# Tuning a minibinder against a bacterial PepSY domain-containing protein

The target is a bacterial PepSY domain-containing protein: MKYYHYLFVATLALSANAHALQPKIEIFEQFDDLRMIAFISADDINNSPEWNPDLTPPSLTVYNAIKAVKKFRKKPTAVQEIEIRPVPGYEKHWHYLIKVSNDAMKSKHDIYIVLMDGKIIPATIEPEGYK

The starting design is a 63-residue minibinder: MKIKDLPVSENPKYKLVGPEEGKPVVKVDDGVYAFENPKKGSLVFVFVDSEEEALEAVKRILK

The two are predicted to dock like this:
Amino acid sequence: MKYYHYLFVATLALSANAHALQPKIEIFEQFDDLRMIAFISADDINNSPEWNPDLTPPSLTVYNAIKAVKKFRKKPTAVQEIEIRPVPGYEKHWHYLIKVSNDAMKSKHDIYIVLMDGKIIPATIEPEGYK
Amino acid sequence: MKIKDLPVSENPKYKLVGPEEGKPVVKVDDGVYAFENPKKGSLVFVFVDSEEEALEAVKRILK
């Protein structure tokens, strides 16, 4: 029985290192005068629940996706816009795209990708035309 | 995709039913409107104070 603990721990450590080497999917969006880029590893996508919207509700609700973002940010969060869409190239997997602002910088927005298991990937945001 | 299956709050004020045919947006809670984006196969929620603002978001996003 005690060998299961050692094997489990070793497997987790090796998986973490292998995860860092996985291919990434680029999520690109343009809105207003800003450009958003985020990268999601194929491993993260494949580990997230699949969803067929014709058959079931999603495993992560809009409410719980919002809650996850608010917990992650640790600062005042006003949700502005949410999109739920398929992951490009992995269309059985879906993600939230959540646009938020805060009271300290009302002209500033942050964007988060949330996978259906609740994993959060913050997006990089640049002014349009910045090179 | 069915809007009624996606609650936006723990205890939504409105019963989440699908949009009526021909309506561009559905109010799903106080200050929350939803619509489909058929170009991306996605569902969009906008957090705005009025239906007029939600319709402007539809025009911006679906163009």
């Amino acid at each position: 029985m005690k060998y299961y603990h050692y094997l489990f721990v070793a497997t987790l450590a090796l998986s973490a290192n292998a995860h860092a080497l996985q291919p990434k999917i680029e999520i690109f969006e343009q809105f207003d005068d800003l450009r958003m880029i985020a990268f999601i590893s194929a491993d993260d996508i494949n580990n997230s629940p699949e969803w067929n919207p014709d058959l079931t509700p999603p495993s992560l609700t809009v409410y719980n996706a919002i809650k996850a973002v608010k917990k992650f940010r640790k600062k005042p969060t006003a949700v502005q816009e949410i999109e739920i869409r398929p992951v490009p190239g992995y269309e059985k997997h879906w993600h939230y795209l959540i646009k938020v602002s805060n009271d300290a910088m009302k002209s500033k927005h942050d964007i988060y990708i949330v996978l259906m298991d609740g994993k959060i990937i913050p997006a990089t945001i640049e002014p349009e035309g910045y090179k | 995709m069915k809007i009624k299956d996606l609650p936006v709050s723990e205890n939504p004020k409105y019963k989440l039913v699908g949009p009526e045919e021909g309506k561009p947006v559905v109010k799903v809670d106080d200050g929350v409107y939803a619509f489909e984006n058929p170009k991306k196969g996605s569902l969009v929620f906008v957090f705005v104070d009025s239906e007029e603002e939600a319709l402007e978001a539809v025009k911006r996003i679906l163009k």

The site centers on a target strand running from Val79 to Arg85. Binder strand 4 pairs with it through backbone hydrogen bonds from Leu43, Phe45 and Phe47 to the target's Ile84, Ile82 and Gln80. Charged target residues, including Glu29, Glu81, Glu83 and Arg85, line one side of this pairing. The binder's N-terminal loop lies across the target's Trp51, Pro57 and Pro58 and the helix carrying Val62 and Tyr63.

All structures and binding outcomes here come from computation, not experiment. Each candidate makes one or two swaps in the binder and is compared with the best design so far.

## 1. Glutamate 10 to glutamine

The binder's Glu10 sits in the N-terminal loop, against the target's Tyr63. Changing it to glutamine is predicted to diminish binding, so the starting design stays.

Gln10 finds no steady partner, and binder Leu6 slips away from the target's Pro58 and Ile84. The two side chains are similar in size, so the negative charge may help position the loop.

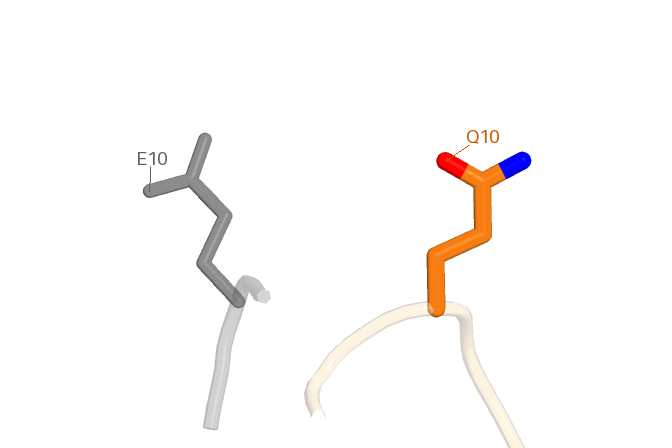
Glutamate 10 to glutamine, with the old side chain gray and the new one orange; target residues, blue in these close-ups, are too distant to appear. Each close-up shows one of several predicted models, with close polar atoms joined by dashes; the text follows the consensus of the predictions, so the two can differ.

## 2. Glycine 41 to glutamate and leucine 43 to aspartate

On binder strand 4, Gly41 grazes the target's Pro86 and Trp94, while Leu43 makes a backbone bond to Ile84. This candidate is expected to be a much weaker binder and is dropped.

No reliable pose emerges. Aspartate is a poor strand former, and glutamate may crowd the space around glycine, so either could upset the pairing.

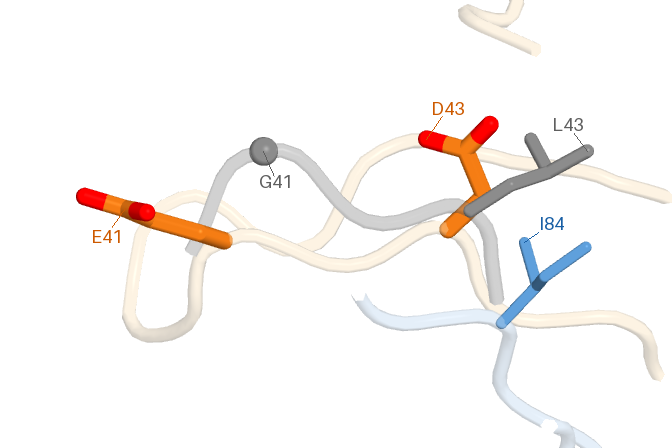
Glycine 41 to glutamate and leucine 43 to aspartate, with the target's Ile84.

## 3. Serine 42 to tyrosine and phenylalanine 47 to histidine

Binder Ser42 hydrogen-bonds to the target's Glu83 and rests against Arg85. Further along the strand, Phe47 contacts the target's Val79, Gln80 and Ile82. Together, the swaps are predicted to destabilize the complex severely.

The binder shifts: Tyr42 lies against the target's Arg85 and Pro86, and His47 moves to Ile66, giving up the backbone bond to Gln80. Bulk at 42 and polarity at 47 are both plausible causes.

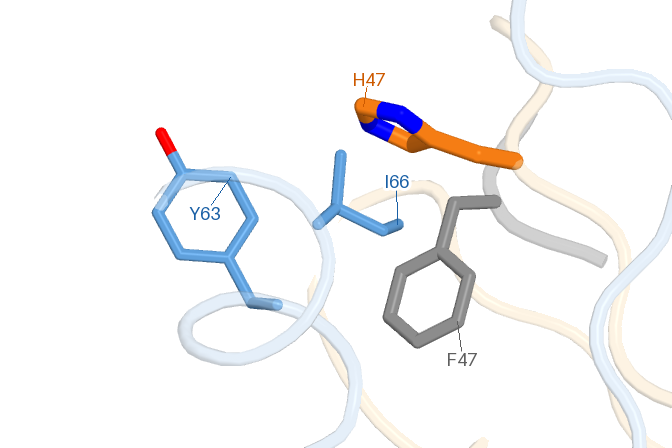
Phenylalanine 47 to histidine, with the target's Tyr63 and Ile66.

## 4. Valine 44 to alanine and arginine 60 to tyrosine

The binder's Val44 leans on the target's Glu83, and Arg60, in the binder helix, forms a salt bridge with Glu81. The pair is predicted to be strongly deleterious and is not kept.

The model cannot place this binder with confidence. Losing a strand-favoring valine, a charge pair, or both could be responsible.

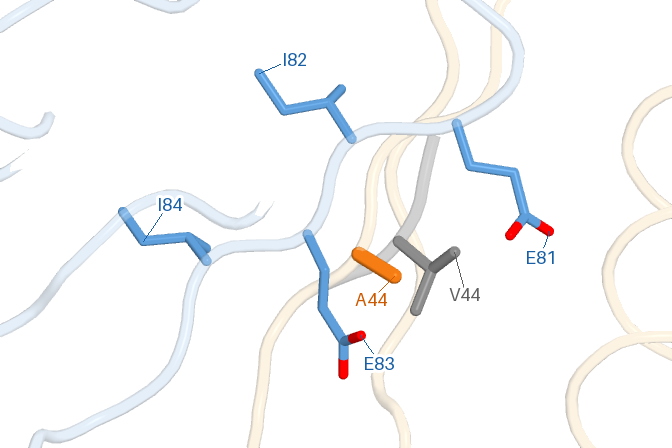
Valine 44 to alanine, beside the target strand from Glu81 to Ile84.

## 5. Aspartate 29 to asparagine

Asp29, on binder strand 2, has no lasting contact with the target. The asparagine version is expected to be a weaker binder, leaving the starting design in place.

Asn29 makes no steady contact either, though binder Leu6 and Glu10 lose their hold on the target's Ile84 and Tyr63. The contacts do not explain how the effect reaches them.

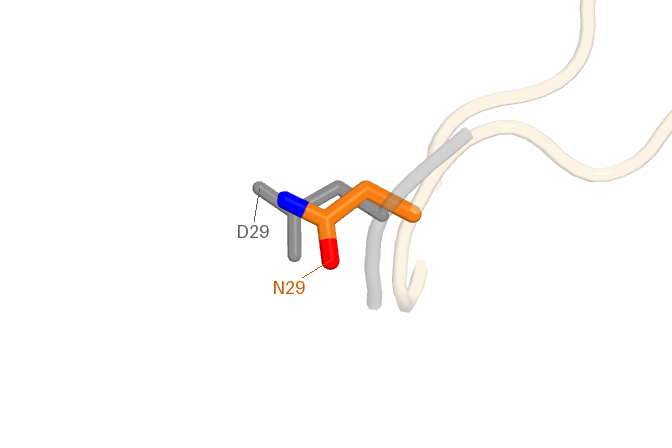
Aspartate 29 to asparagine, with no target residue close enough to draw.

## 6. Leucine 43 to alanine

Binder Leu43 meets the target's Ile84 through its backbone. Trimming it to alanine is predicted to be neutral, and the swap is not carried forward.

Ala43 keeps the same hydrogen bond, which suggests that the interface needs the main chain here more than a large side chain.

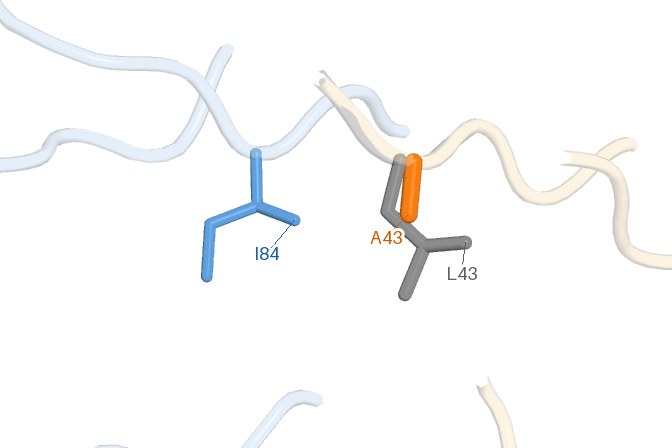
Leucine 43 to alanine, with the target's Ile84.

## 7. Aspartate 5 to glutamate and lysine 40 to glutamine

The binder's Asp5 rests on the target's Pro57. Lys40, in the loop before strand 4, pairs with the target's Glu29 but also sits near the like-charged Arg85. Predicted binding is essentially unchanged, and neither swap is kept.

Both new side chains only brush the target, while binder Asn37 gains a hydrogen bond to the target's Glu83. That bond and reduced repulsion may offset the lost salt bridge.

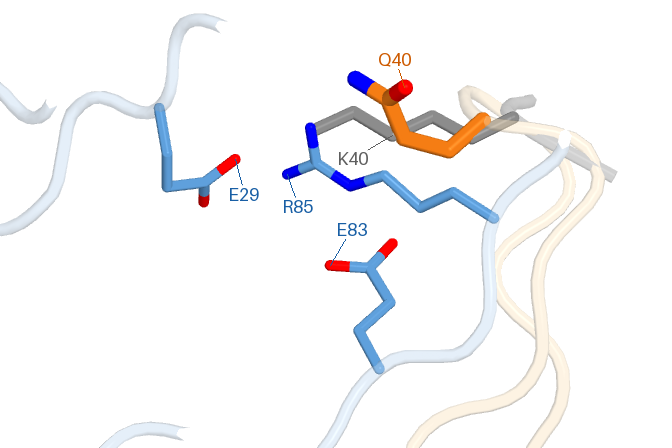
Lysine 40 to glutamine, near the target's Glu29, Glu83 and Arg85.

## 8. Lysine 40 to arginine

Binder Lys40 bridges to the target's Glu29, with Arg85 close by. Arginine is predicted to boost binding, and this candidate becomes the best design so far.

Arg40 forms its salt bridge with the target's Glu83 instead and lies against Arg85. Its flat guanidinium group can both bind a carboxylate and stack on another arginine, which probably suits this mixed-charge patch better than lysine does.

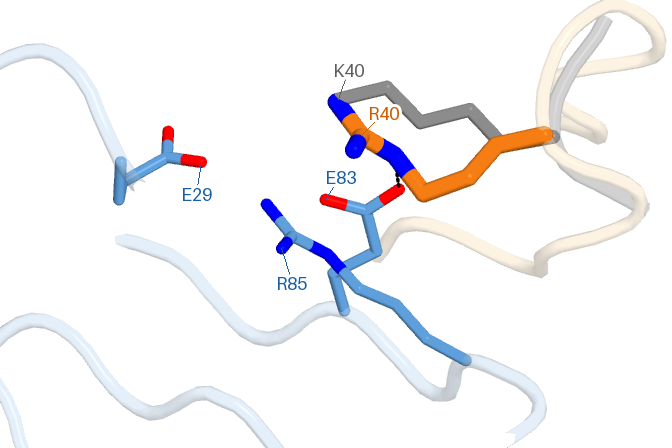
Lysine 40 to arginine, with the target's Glu29, Glu83 and Arg85.

## 9. Serine 42 to arginine

The binder's Ser42 tucks against the target's Glu83 and Arg85, hydrogen-bonding to the former. Arginine here is predicted to diminish binding sharply and is discarded.

Arg42 loses those contacts, instead touching the target's Trp94 and making a backbone bond to Ile84. Binder Arg40 also comes off the target's Arg85. As with tyrosine earlier, the side chain seems too large for serine's niche.

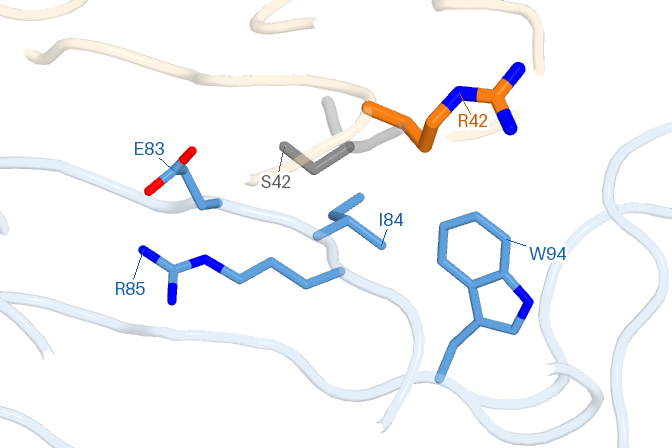
Serine 42 to arginine, with the target's Glu83, Ile84, Arg85 and Trp94.

## 10. Glutamate 10 to aspartate

Binder Glu10 began beside the target's Tyr63. Shortening it is predicted to be neutral, so glutamate stays.

Asp10 hydrogen-bonds to the target's Asn64, while binder Asp5, Pro7 and Val8 lose contacts. Set beside the glutamine result, this suggests that charge matters more than length at position 10.

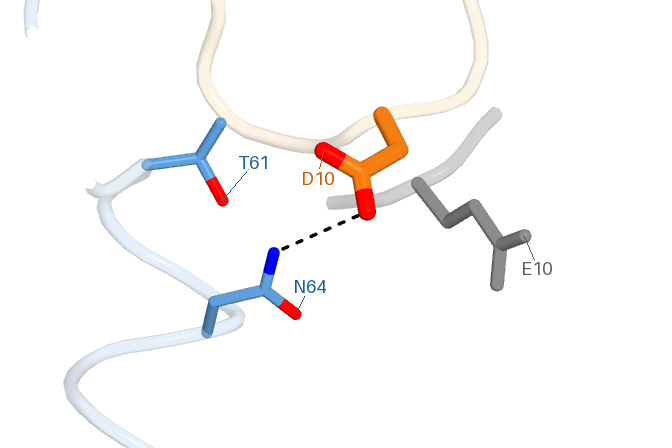
Glutamate 10 to aspartate, with the target's Thr61 and Asn64.

## 11. Proline 19 to phenylalanine and leucine 43 to valine

Pro19, on binder strand 1, has no steady target partner, and Leu43 makes its backbone bond to the target's Ile84. The combination is predicted to stabilize the complex. Both swaps join Arg40 in the best design so far.

Phe19 remains off the interface, Val43 keeps the bond, and binder Val44 now also reaches the target's Glu81. Valine and phenylalanine both favor strands, so a firmer binder sheet is a reasonable guess, but neither swap can be credited alone.

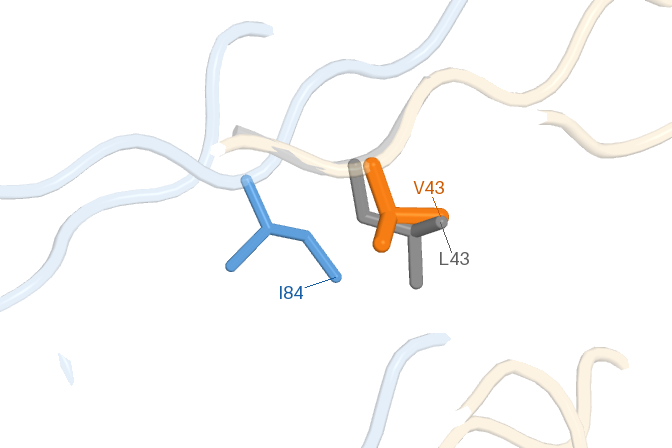
Leucine 43 to valine, with the target's Ile84.

## 12. Proline 7 to glutamate

At this stage, binder Pro7 only skims the target's Val62 and Tyr63. The candidate is expected to bind about as well as before and is set aside.

Glu7 rests on the target's Thr61 and makes a backbone bond to Tyr63. However, binder Leu6 loses its packing on the target's Ile84, as does Phe45 on Ile82, so gains and losses may cancel.

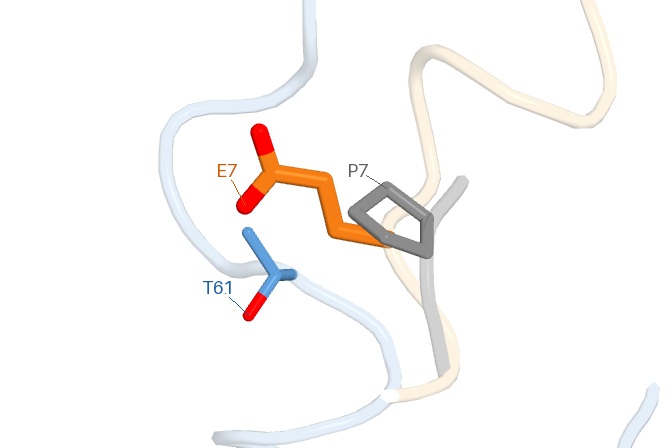
Proline 7 to glutamate, with the target's Thr61.

## 13. Proline 7 to asparagine and valine 43 to leucine

Binder Pro7 lightly touches the target helix, and Val43 pairs with the target's Ile84. These swaps are predicted to be deleterious, and neither is kept.

Leu43 preserves the backbone bond, but Asn7 has no steady contact. Binder Met1 and Leu6 lose packing, and Asp5 approaches the target's like-charged Asp54. A displaced loop, the return to leucine, or both may be to blame.

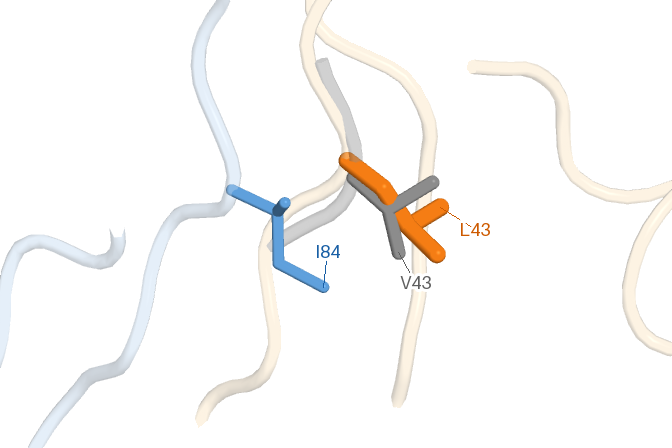
Valine 43 to leucine, with the target's Ile84.

## 14. Serine 9 to lysine and valine 43 to leucine

The binder's Ser9 grazes the target's Tyr63, while Val43 holds the backbone bond to Ile84. This candidate is expected to be a weaker binder, so Ser9 and Val43 remain.

Lys9 finds no partner and the backbone bond persists, leaving little in the contacts to explain the drop. Both candidates that restore leucine lose ground, which hints that valine helps, although each carries another swap.

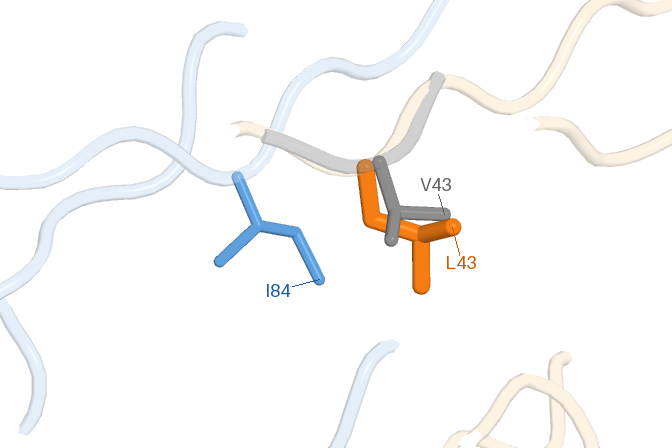
Valine 43 to leucine, next to the target's Ile84.

## 15. Leucine 6 to asparagine and phenylalanine 47 to histidine

Binder Leu6 nestles among the target's Trp51, Pro58 and Ile84, and Phe47 covers Val79, Gln80 and Ile82. The swaps are predicted to destabilize the complex greatly and are dropped.

Asn6 hydrogen-bonds to the target's Tyr96 and the Val62 backbone. His47 bonds to the Val79 backbone and stays on Gln80, but leaves Ile82. The new polar contacts apparently cannot repay the lost hydrophobic packing, though each position's share is unknown.

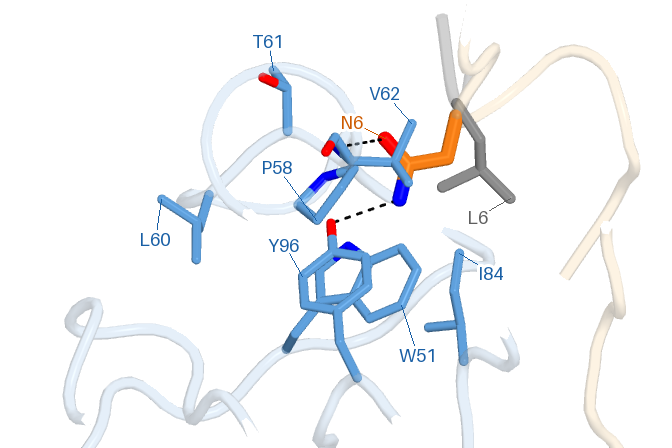
Leucine 6 to asparagine, among target residues including Trp51, Pro58, Val62, Ile84 and Tyr96.

## 16. Aspartate 5 to isoleucine and arginine 40 to threonine

The binder's Asp5 sits on the target's Pro57, and Arg40 engages Glu83 and Arg85. A large loss of binding is predicted, and the best design so far stands.

There is no trustworthy pose to inspect. Threonine lacks arginine's reach and charge, but uncharged glutamine was tolerated in candidate 7, so the greasy Ile5 may also contribute.

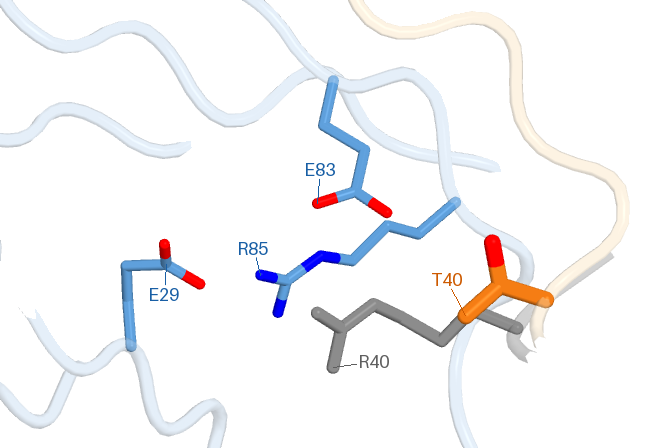
Arginine 40 to threonine, laid onto the earlier pose with the target's Glu29, Glu83 and Arg85.

## 17. Valine 8 to tyrosine and valine 44 to phenylalanine

Binder Val8 contacts the target's Val62, and Val44 lies between Glu81 and Glu83. With both made aromatic, the candidate is expected to be a far weaker binder and is not kept.

Tyr8 spreads over the target's Val62, Tyr63 and Ile66, but Phe44 retains only Glu83. Binder Asn37 loses its bond to that glutamate, and Arg40 leaves the target's Arg85. The added bulk may disturb this polar cluster, though neither swap is isolated.

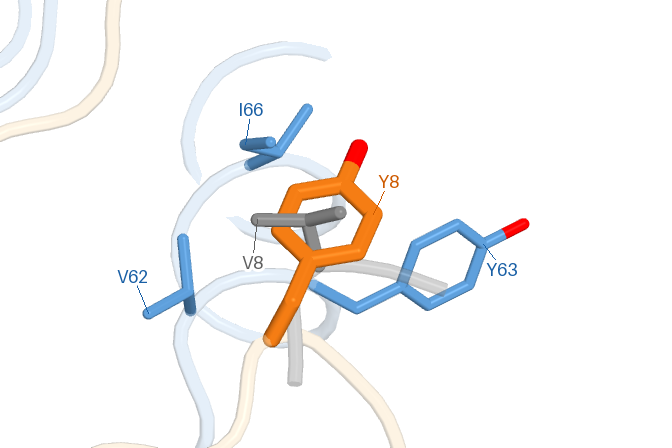
Valine 8 to tyrosine, with the target's Val62, Tyr63 and Ile66.

## 18. Isoleucine 61 to lysine

Ile61, in the binder helix, just reaches the target's Glu81. Lysine is predicted to be neutral, so isoleucine stays.

Lys61 forms salt bridges with the target's Glu29, Glu81 and Glu83, but it also nears Arg85 and Lys99, and binder Arg60 loses its own bridge to Glu81. The added charge seems mostly to redistribute the pairing.

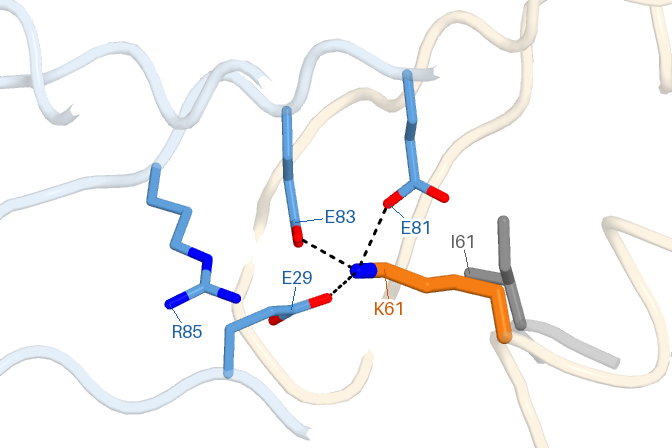
Isoleucine 61 to lysine, with the target's Glu29, Glu81, Glu83 and Arg85.

## The resulting design

The best design overall is candidate 11: MKIKDLPVSENPKYKLVGFEEGKPVVKVDDGVYAFENPKRGSVVFVFVDSEEEALEAVKRILK

It carries proline 19 to phenylalanine, lysine 40 to arginine and leucine 43 to valine. It is expected to be a much stronger binder than the starting design, and its modelled interface is confident.

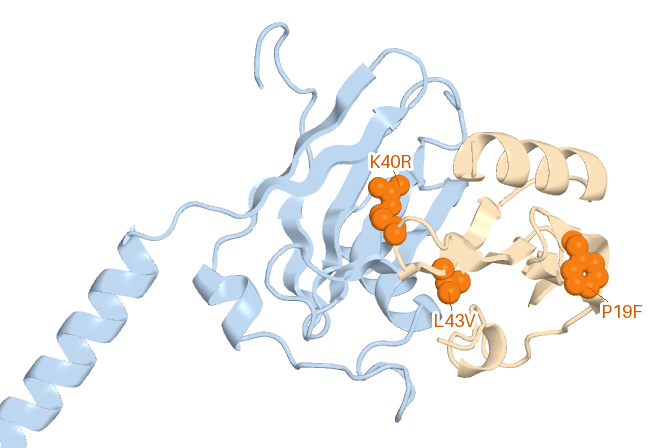
The whole complex, with the target pale blue, the binder pale orange and the side chains that differ from the start as orange spheres.

## What this target wants from a binder

The predictions favor an intact strand pairing, with binder positions 43, 45 and 47 bonded to the target's Ile84, Ile82 and Gln80. Valine appears to suit 43 and 44. Hydrophobic side chains carry the packing: the binder's Met1 and Leu6 around the target's Trp51, Val8 and Phe45 on Val62, and Phe45 and Phe47 on Ile82.

On the charged side, they favor arginine at binder position 40 and a small serine at 42, both engaging the target's Glu83 alongside binder Asn37, while Arg60 pairs with the target's Glu81. Acidic residues at binder positions 10 and 29 fare better than their amides, for reasons the contacts leave unclear.

The clearest thing to avoid is a large side chain at 42. Polar replacements at 6 and 47, acids at 41 and 43, and alanine or phenylalanine at 44 also look unfavorable, although each was tried only alongside another swap. Extra hydrogen bonds and salt bridges bring no predicted gain here when they displace existing contacts.